Recognition of a MaoC-like domain by a minibinder

A phenylalanine stands out at the binding site of this target, a MaoC-like domain-containing protein from Bacillaceae. Its ring projects from a helix, and side chains of the starting design, a 70-residue minibinder, gather around it.

Target sequence: METKYVSEVYNIPQDKLNQFAEASGGTGKIHIDPEYASQTSFGGTLVHGVLLFALIEKELEFRFPDWHQKGTLKATFVKPVRAGADFVICLEQNQNIEMDVTVICEEKTVVSGKAFIAK

Starting binder: GYTLELNYEEIKKKFGEEAAEDVKEFLKLAVALFEDDDNDEILKELAKKPKNFRKAKRKLLKGDPLEELQ

The two are predicted to dock like this:
């Protein structure tokens, strides 16, 4: 019967993006160069998809103790998340081993995916 | 849009157990960096394995790399 969860509000500021980019090597200008990013249709720098993915995986791991052994996460990034924008992660279970995953930012779906737990 | 996929058992089968552990550690450090205000030690740990982190990120990427804004 319990089928839906909404996370706390997340916010990734520019200084965290800069730290992650330097450490990971994910140094695309759209993430770390405000002057470059401001000239795009996005109007500013964007959060790395892999950071969003890591947060989704954290939410799943917290809820499913066997996640590392039995879990599969597939996530499609359909809209960007601006540095400093608020977002939430939504998990909705379909009464089986399948769960719908969404990330909502500014009332729009920015990530759409599924999570599967083997037996 | 682009798609990322994660299954640790599949990464282990394709790339070995060390590769699967590297991806797991990479994602944990990414979360810890976000959650900690004093993250100098996390940054030091990330800096020790920069090539492993890049390789781990690429193992998650699905589909055509034409979506390389990330």
């Amino acid at each position: 019967m319990e089928t839906k969860y909404v996370s706390e509000v997340y916010n990734i500021p520019q200084d965290k993006l800069n730290q992650f980019a330097e450490a990971s090597g994910g140094t695309g200008k759209i993430h770390i160069d405000p002057e470059y990013a401001s000239q795009t249709s996005f109007g500013g720098t964007l959060v790395h998809g892999v950071l969003l993915f890591a947060l989704i995986e954290k939410e799943l791991e917290f809820r499913f103790p066997d996640w590392h052994q039995k879990g599969t996460l597939k996530a499609t990034f359909v809209k960007p998340v601006r540095a400093g924008a608020d977002f939430v992660i939504c998990l909705e279970q379909n009464q089986n081993i399948e769960m719908d995953v969404t990330v909502i930012c500014e009332e729009k779906t920015v990530v759409s995916g599924k999570a599967f737990i083997a037996k | 849009g682009y798609t990322l996929e994660l299954n640790y058992e599949e990464i282990k089968k394709k790339f070995g157990e060390e590769a699967a552990e590297d991806v797991k550690e990479f994602l944990k450090l990414a979360v810890a960096l976000f959650e900690d205000d004093d993250n100098d030690e996390i940054l030091k740990e990330l800096a020790k394995k920069p090539k492993n982190f890049r390789k781990a990120k690429r193992k998650l990427l699905k589909g055509d790399p034409l979506e390389e804004l990330q």

That phenylalanine is target F20, and the binder's second helix lies across it and the target helix bearing V50, A54 and K58. The binder's first strand pairs with the backbone of target L73, A75 and F77. Both chains have an F53, so its owner is always named. All complexes here are computer models, and every outcome is a prediction drawn from them, not a measurement. In each round, a script makes replacements in the template, meaning the best binder so far.

1. The first round combines E5D, E9R and F26M. Binder E5 rests on target K74, E9 grazes target Q69, and F26 sits against target F20, S24 and V50. The set is predicted to be damaging and is not kept. D5 retains its contact and R9 hydrogen-bonds to the Q69 backbone, but M26 only brushes V50. The likeliest cost is the aromatic ring, whose broad face a flexible methionine cannot reproduce.

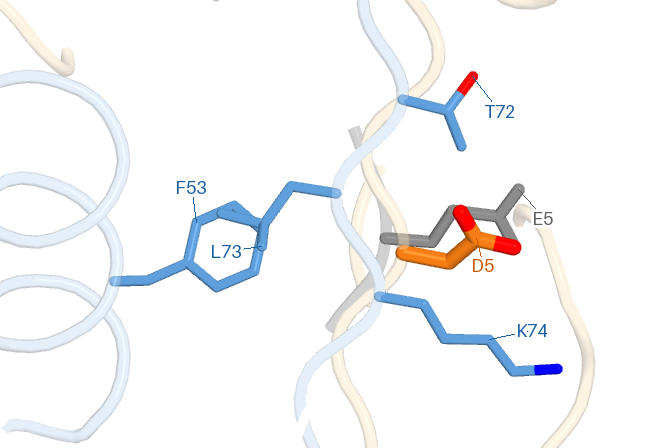
E5D near target T72, L73 and K74, with the old side chain gray, the new one orange and target residues blue. These views use one predicted model apiece and draw its polar contacts as dashes; only those that persist from model to model count as bonds in the text.

2. Next come L4G, L6F and P50F. On the binder strand, L4 touches target F53 and F77, and L6 touches target F53 and E57; loop residue P50 has no steady partner. The changes are predicted to destabilize the complex, and the template stands. F6 keeps the leucine's contacts and F50 reaches target S24, while G4 retains only backbone pairing. Glycine probably leaves a hydrophobic gap and loosens the strand.

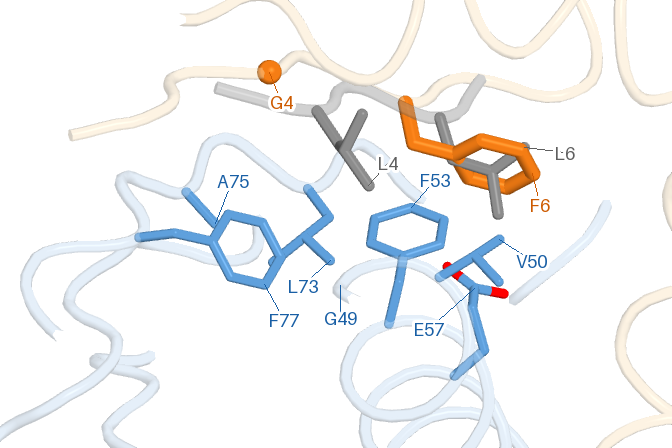
L6F and L4G beside target F53, E57, A75 and F77.

3. F34Y and L69F alter the second and fifth helices. F34 lies against target Y10, I12 and L55, whereas L69 makes no lasting contact. The pair is predicted to be advantageous, and both enter the template. Y34 preserves the ring's contacts, touches target N11 and hydrogen-bonds to its backbone. Since F69 remains unengaged, the added hydroxyl is the probable source of the gain, although it is not tested alone.

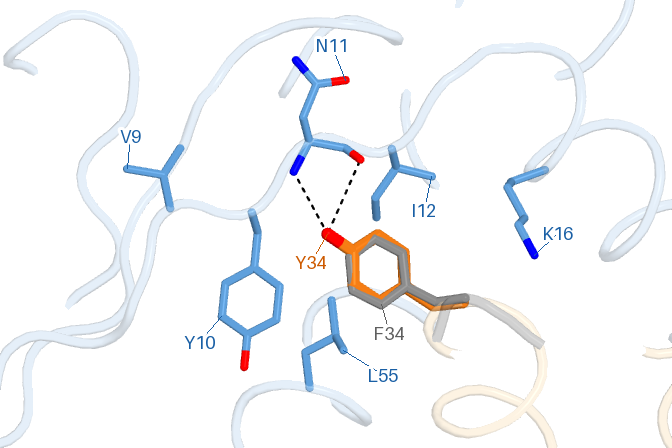
F34Y among target Y10, N11, I12 and L55.

4. Y8K and F53V replace two aromatic residues. Y8, in the first helix, hydrogen-bonds to target E57 and leans on target H68. Binder F53, in the fourth helix, nestles among target F20, S24, G26, H48 and V50 in this template, with a backbone hydrogen bond to S24. The combination is predicted to be damaging and is dropped. K8 forms a salt bridge with E57 and adds contacts nearby, but V53 disengages. Valine seems too short to fill the ring's place.

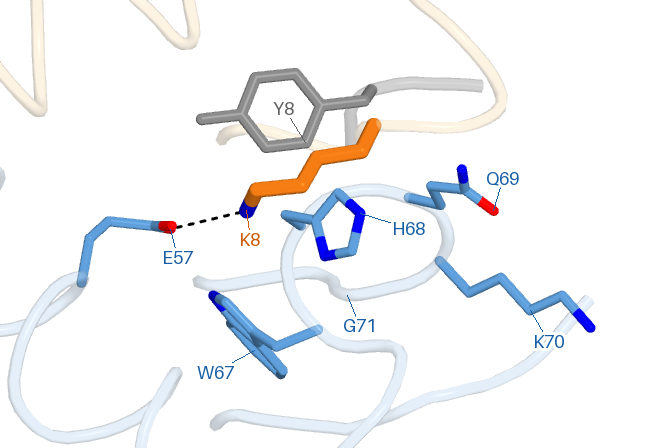
Y8K with target E57, W67, H68, Q69 and G71.

5. This round makes L4N, A30L and L43F. L4 touches target V50, F53 and F77, A30 faces target F20, and L43, in the third helix, meets target Q19. Strong destabilization is predicted, so the template holds. N4 loses V50, L30 extends to target V50 and A54, and F43 moves to target E22 and A23. Binder F26 also loses F20. A polar amide in a hydrophobic spot and crowding at position 30 may both contribute.

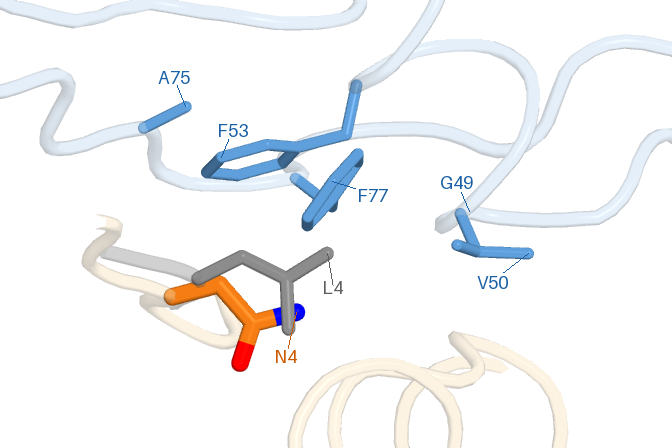
L4N near target V50, F53, A75 and F77.

6. L4V, E9D and A30D follow. L4 occupies the patch around target F53, E9 skims target Q69, and A30 abuts target F20. The trio is predicted to be severely damaging and is discarded. The binder cannot be placed reliably, so no new contacts can be read. One plausible cause is the cost of burying an aspartate against F20.

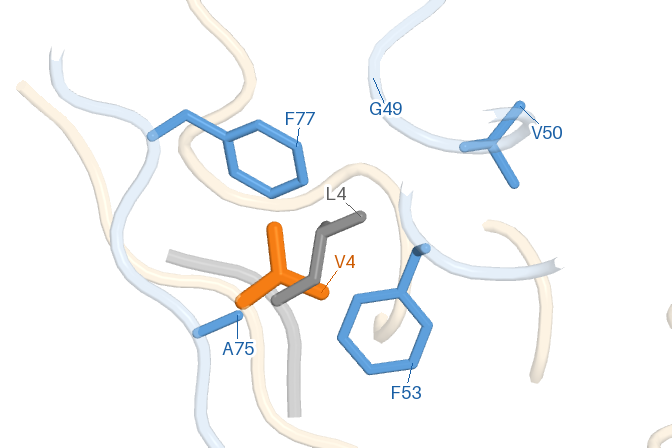
L4V shown with target V50, F53 and F77.

7. K24M, F26L and A30V all fall in the second helix. K24 touches target H68, while F26 and A30 share target F20. These replacements are predicted to destabilize the complex, and none is retained. M24 keeps H68 and V30 adds target L51 and A54, but L26 has no steady contact, and binder Y8 loses its hydrogen bond to target E57. As in round 1, a nonaromatic residue appears to serve poorly at position 26.

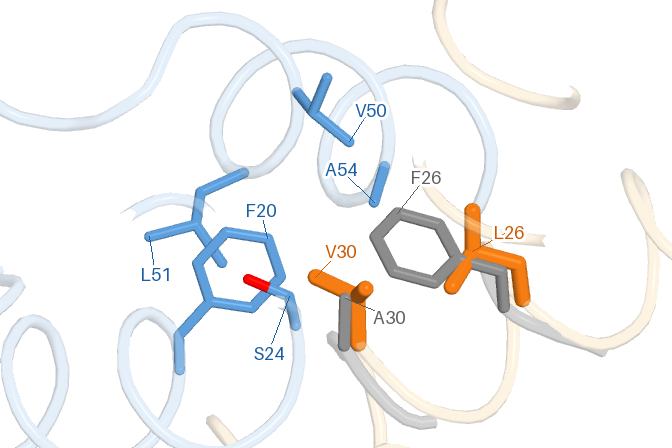
A30V and F26L near target F20, S24, V50, L51 and A54.

8. Y2I, Y8D and L43E are tried together. The Y2 ring rests on target F77, Y8 engages target E57 and H68, and L43 touches target Q19. The result is predicted to be strongly damaging, leaving the template unchanged. The binder shifts, with I2 keeping only backbone pairing, D8 losing contact and E43 meeting target A23. Aspartate is short and shares the charge of E57, which may explain part of the loss.

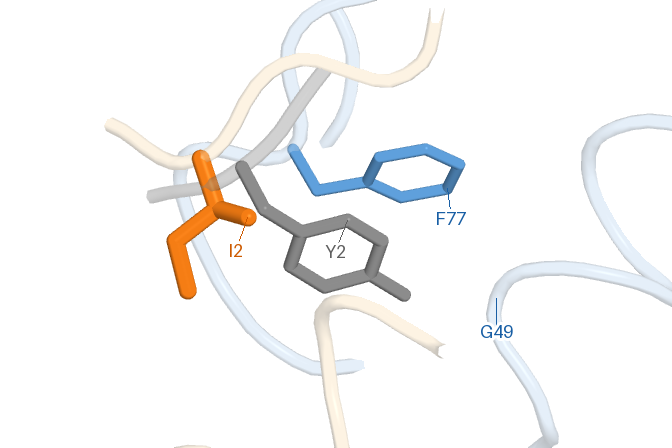
Y2I beside target G49 and F77.

9. Y8F removes the hydroxyl from the residue that hydrogen-bonds to target E57, and L33E replaces a leucine lying on target Q19 and F20. Together they are predicted to destabilize the complex greatly and are set aside. No dependable binding arrangement emerges. The missing hydrogen bond or the charge beside F20 could be responsible, and the round cannot separate them.

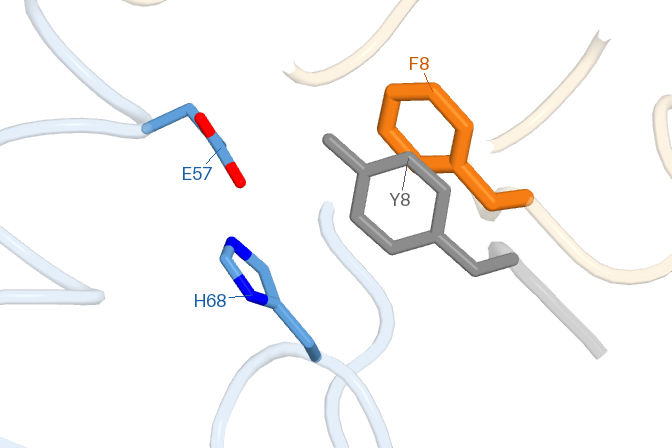
Y8F near target E57 and H68, with the variant laid onto the earlier design's pose.

10. F26Q and F53H change the binder rings that share target F20, S24 and V50. The pair is predicted to be severely damaging, and the template remains. Neither Q26 nor H53 holds a steady contact, and binder L4 and K57 both lose target V50. This surface apparently prefers large nonpolar rings, which even the aromatic but polar histidine does not supply.

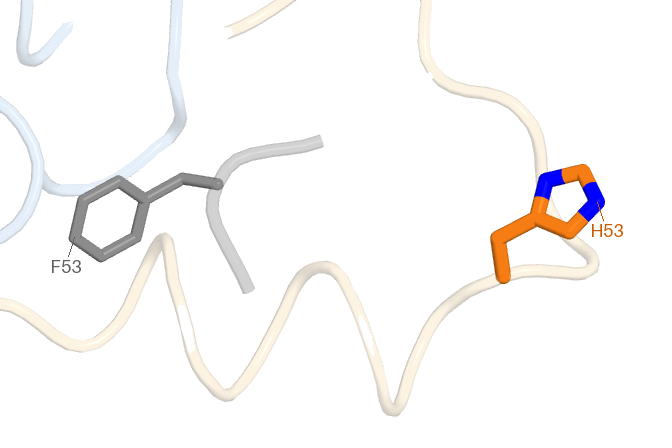
F53H, with the old binder laid onto the new pose and no target residue close enough to draw.

11. The replacements are L6I, R54W and K59I. L6 touches target F53 and E57; R54 and K59, in the fourth helix, have no regular partners. The set is predicted to stabilize the complex, and all three are carried forward. I6 gives up E57 but keeps target F53 and its backbone pairing, W54 hydrogen-bonds to the backbone of target G25, and I59 stays unengaged. The new bond and isoleucine's preference for strands are both possible contributors.

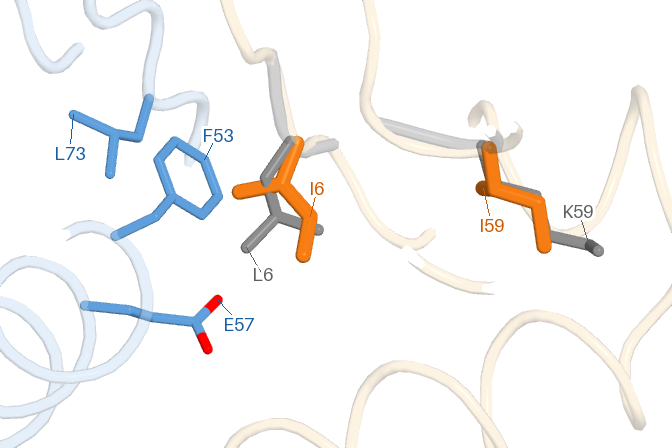
L6I and K59I, with target F53, E57 and L73.

12. Y2L, E45S and P50A come next. Y2 meets target F77 through both ring and backbone, while E45 and P50 lack steady contacts. The changes are predicted to be tolerated, with essentially no net effect, and are not adopted. L2 preserves the backbone hydrogen bond, and A50 touches target S24. The ring at position 2 therefore looks dispensable, although gains elsewhere could mask a cost.

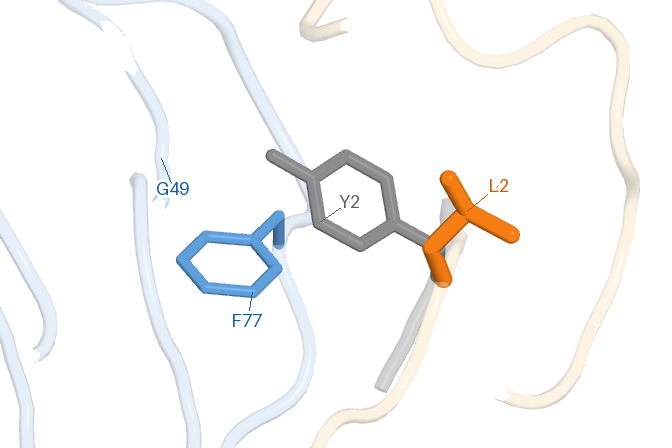
Y2L beside target G49 and F77.

13. This round joins G1F, K24T and E35W. G1 scarcely reaches target F77, K24 lies on target H68, and E35 forms a salt bridge with target K58. The variant is predicted to be strongly destabilized and is not kept. F1 finds target V78, T24 retains H68, and W35 rests against target Y10 and K58. Binder Y34 loses target L55, and binder W54 loses its hydrogen bond. Trading a charge pair for bulk may also disturb neighboring contacts.

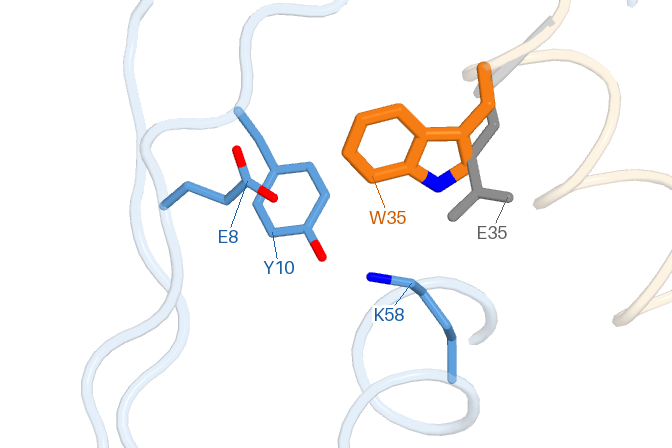
E35W near target E8, Y10 and K58.

14. E5N, Y34N and L46F are combined. E5 touches target K74, Y34 spans target Y10, I12 and L55 while bonding to target N11, and L46 meets target A23. The effect is predicted to be damaging, so the template stands. N5 makes only glancing contacts, F46 adds target S24, and N34 keeps just I12. Asparagine can form hydrogen bonds, but probably lacks the reach and surface this position uses.

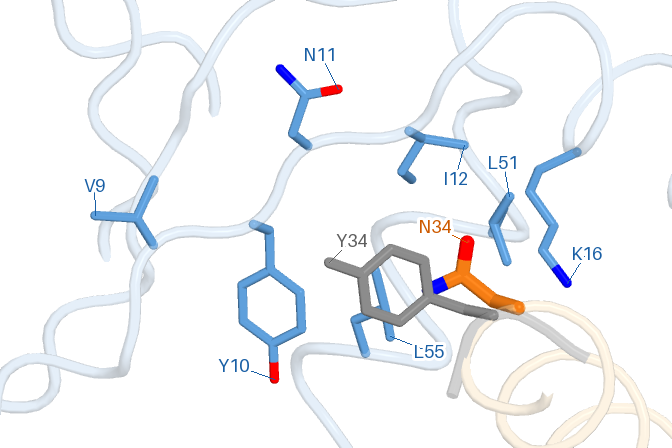
Y34N among target Y10, N11, I12 and L55.

15. Y2W and Y8K replace the tyrosine on target F77 and the one against target E57 and H68. They are predicted to destabilize the complex sharply, and neither is retained. W2 keeps F77 and adds target G49, whereas K8 merely skims target H68 and Q69, without the salt bridge seen in round 4. Lysine thus seems an unreliable substitute for Y8, despite its complementary charge.

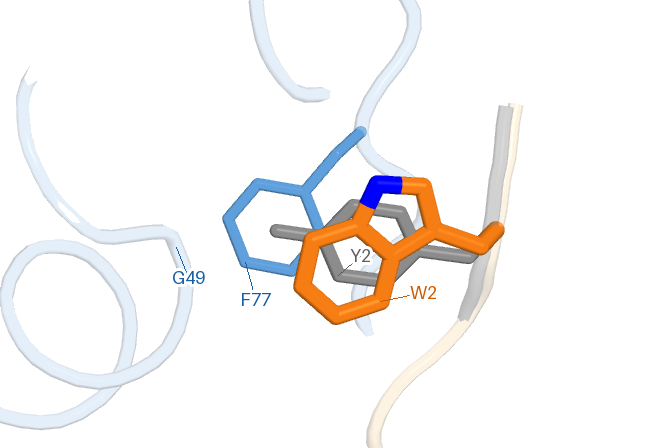
Y2W beside target G49 and F77.

16. E5R, E9R and E35M replace three glutamates. E5 lies along target K74, E9 grazes target Q69, and E35 pairs with target K58. The set is predicted to be damaging and is dropped. Both arginines touch the target only lightly, and M35 has no steady contact. The lost salt bridge is a likely cause, perhaps compounded by repulsion between R5 and K74.

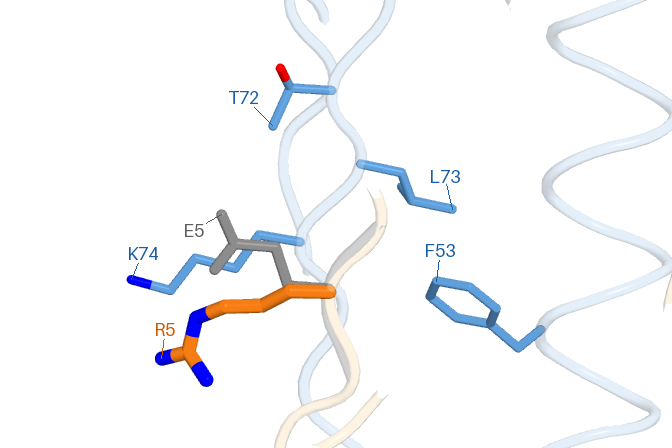
E5R near target F53, T72, L73 and K74.

17. I6V shortens a side chain resting on target F53, and Y8D replaces the tyrosine engaging target E57 and H68. The pair is predicted to be severely damaging and is not adopted. V6 keeps its contact and backbone pairing, but D8 disengages, and hydrogen bonds to target T72, K16 and Q19 are lost or rearranged. As in round 8, a short acid near E57 is the leading suspect.

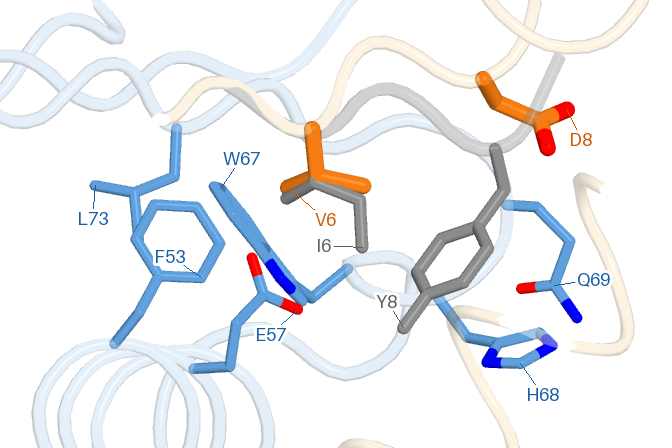
I6V and Y8D with target F53, E57, H68 and L73.

The best design overall is the template from round 11, carrying L6I, F34Y, R54W, K59I and L69F. It is predicted to form a far more favorable complex than the starting binder, and its interface is modeled with confidence.

Final binder: GYTLEINYEEIKKKFGEEAAEDVKEFLKLAVALYEDDDNDEILKELAKKPKNFWKAKRILLKGDPLEEFQ

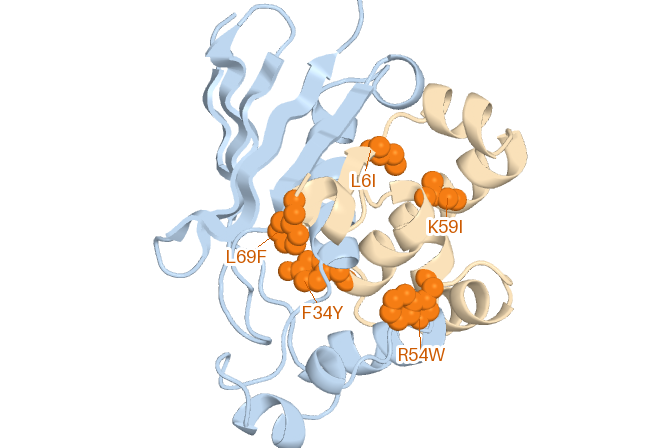
The final complex, with the target pale blue, the binder pale orange and side chains that differ from the start as orange spheres.

Because replacements always come in groups, preferences at single positions are inferences. The predictions favor a binder strand paired with target L73, A75 and F77, with leucine at position 4 and a hydrophobic residue such as isoleucine at 6 covering target F53. Position 2 accepts leucine as well as tyrosine. Around target F20, they favor phenylalanines at binder positions 26 and 53, a small alanine at 30 and leucine at 33.

Beyond this hydrophobic center, the favored side chains meet specific polar partners: Y8 with target E57, Y34 with the backbone of target N11, E35 with target K58, and possibly W54 with the backbone of target G25. The predictions disfavor shrinking L4, enlarging A30, placing acids at 8, 30 or 33, giving up the rings at 8, 26, 34 or 53, and removing the charge at 35. Extra contacts elsewhere do not make up for these changes in the modeled complexes.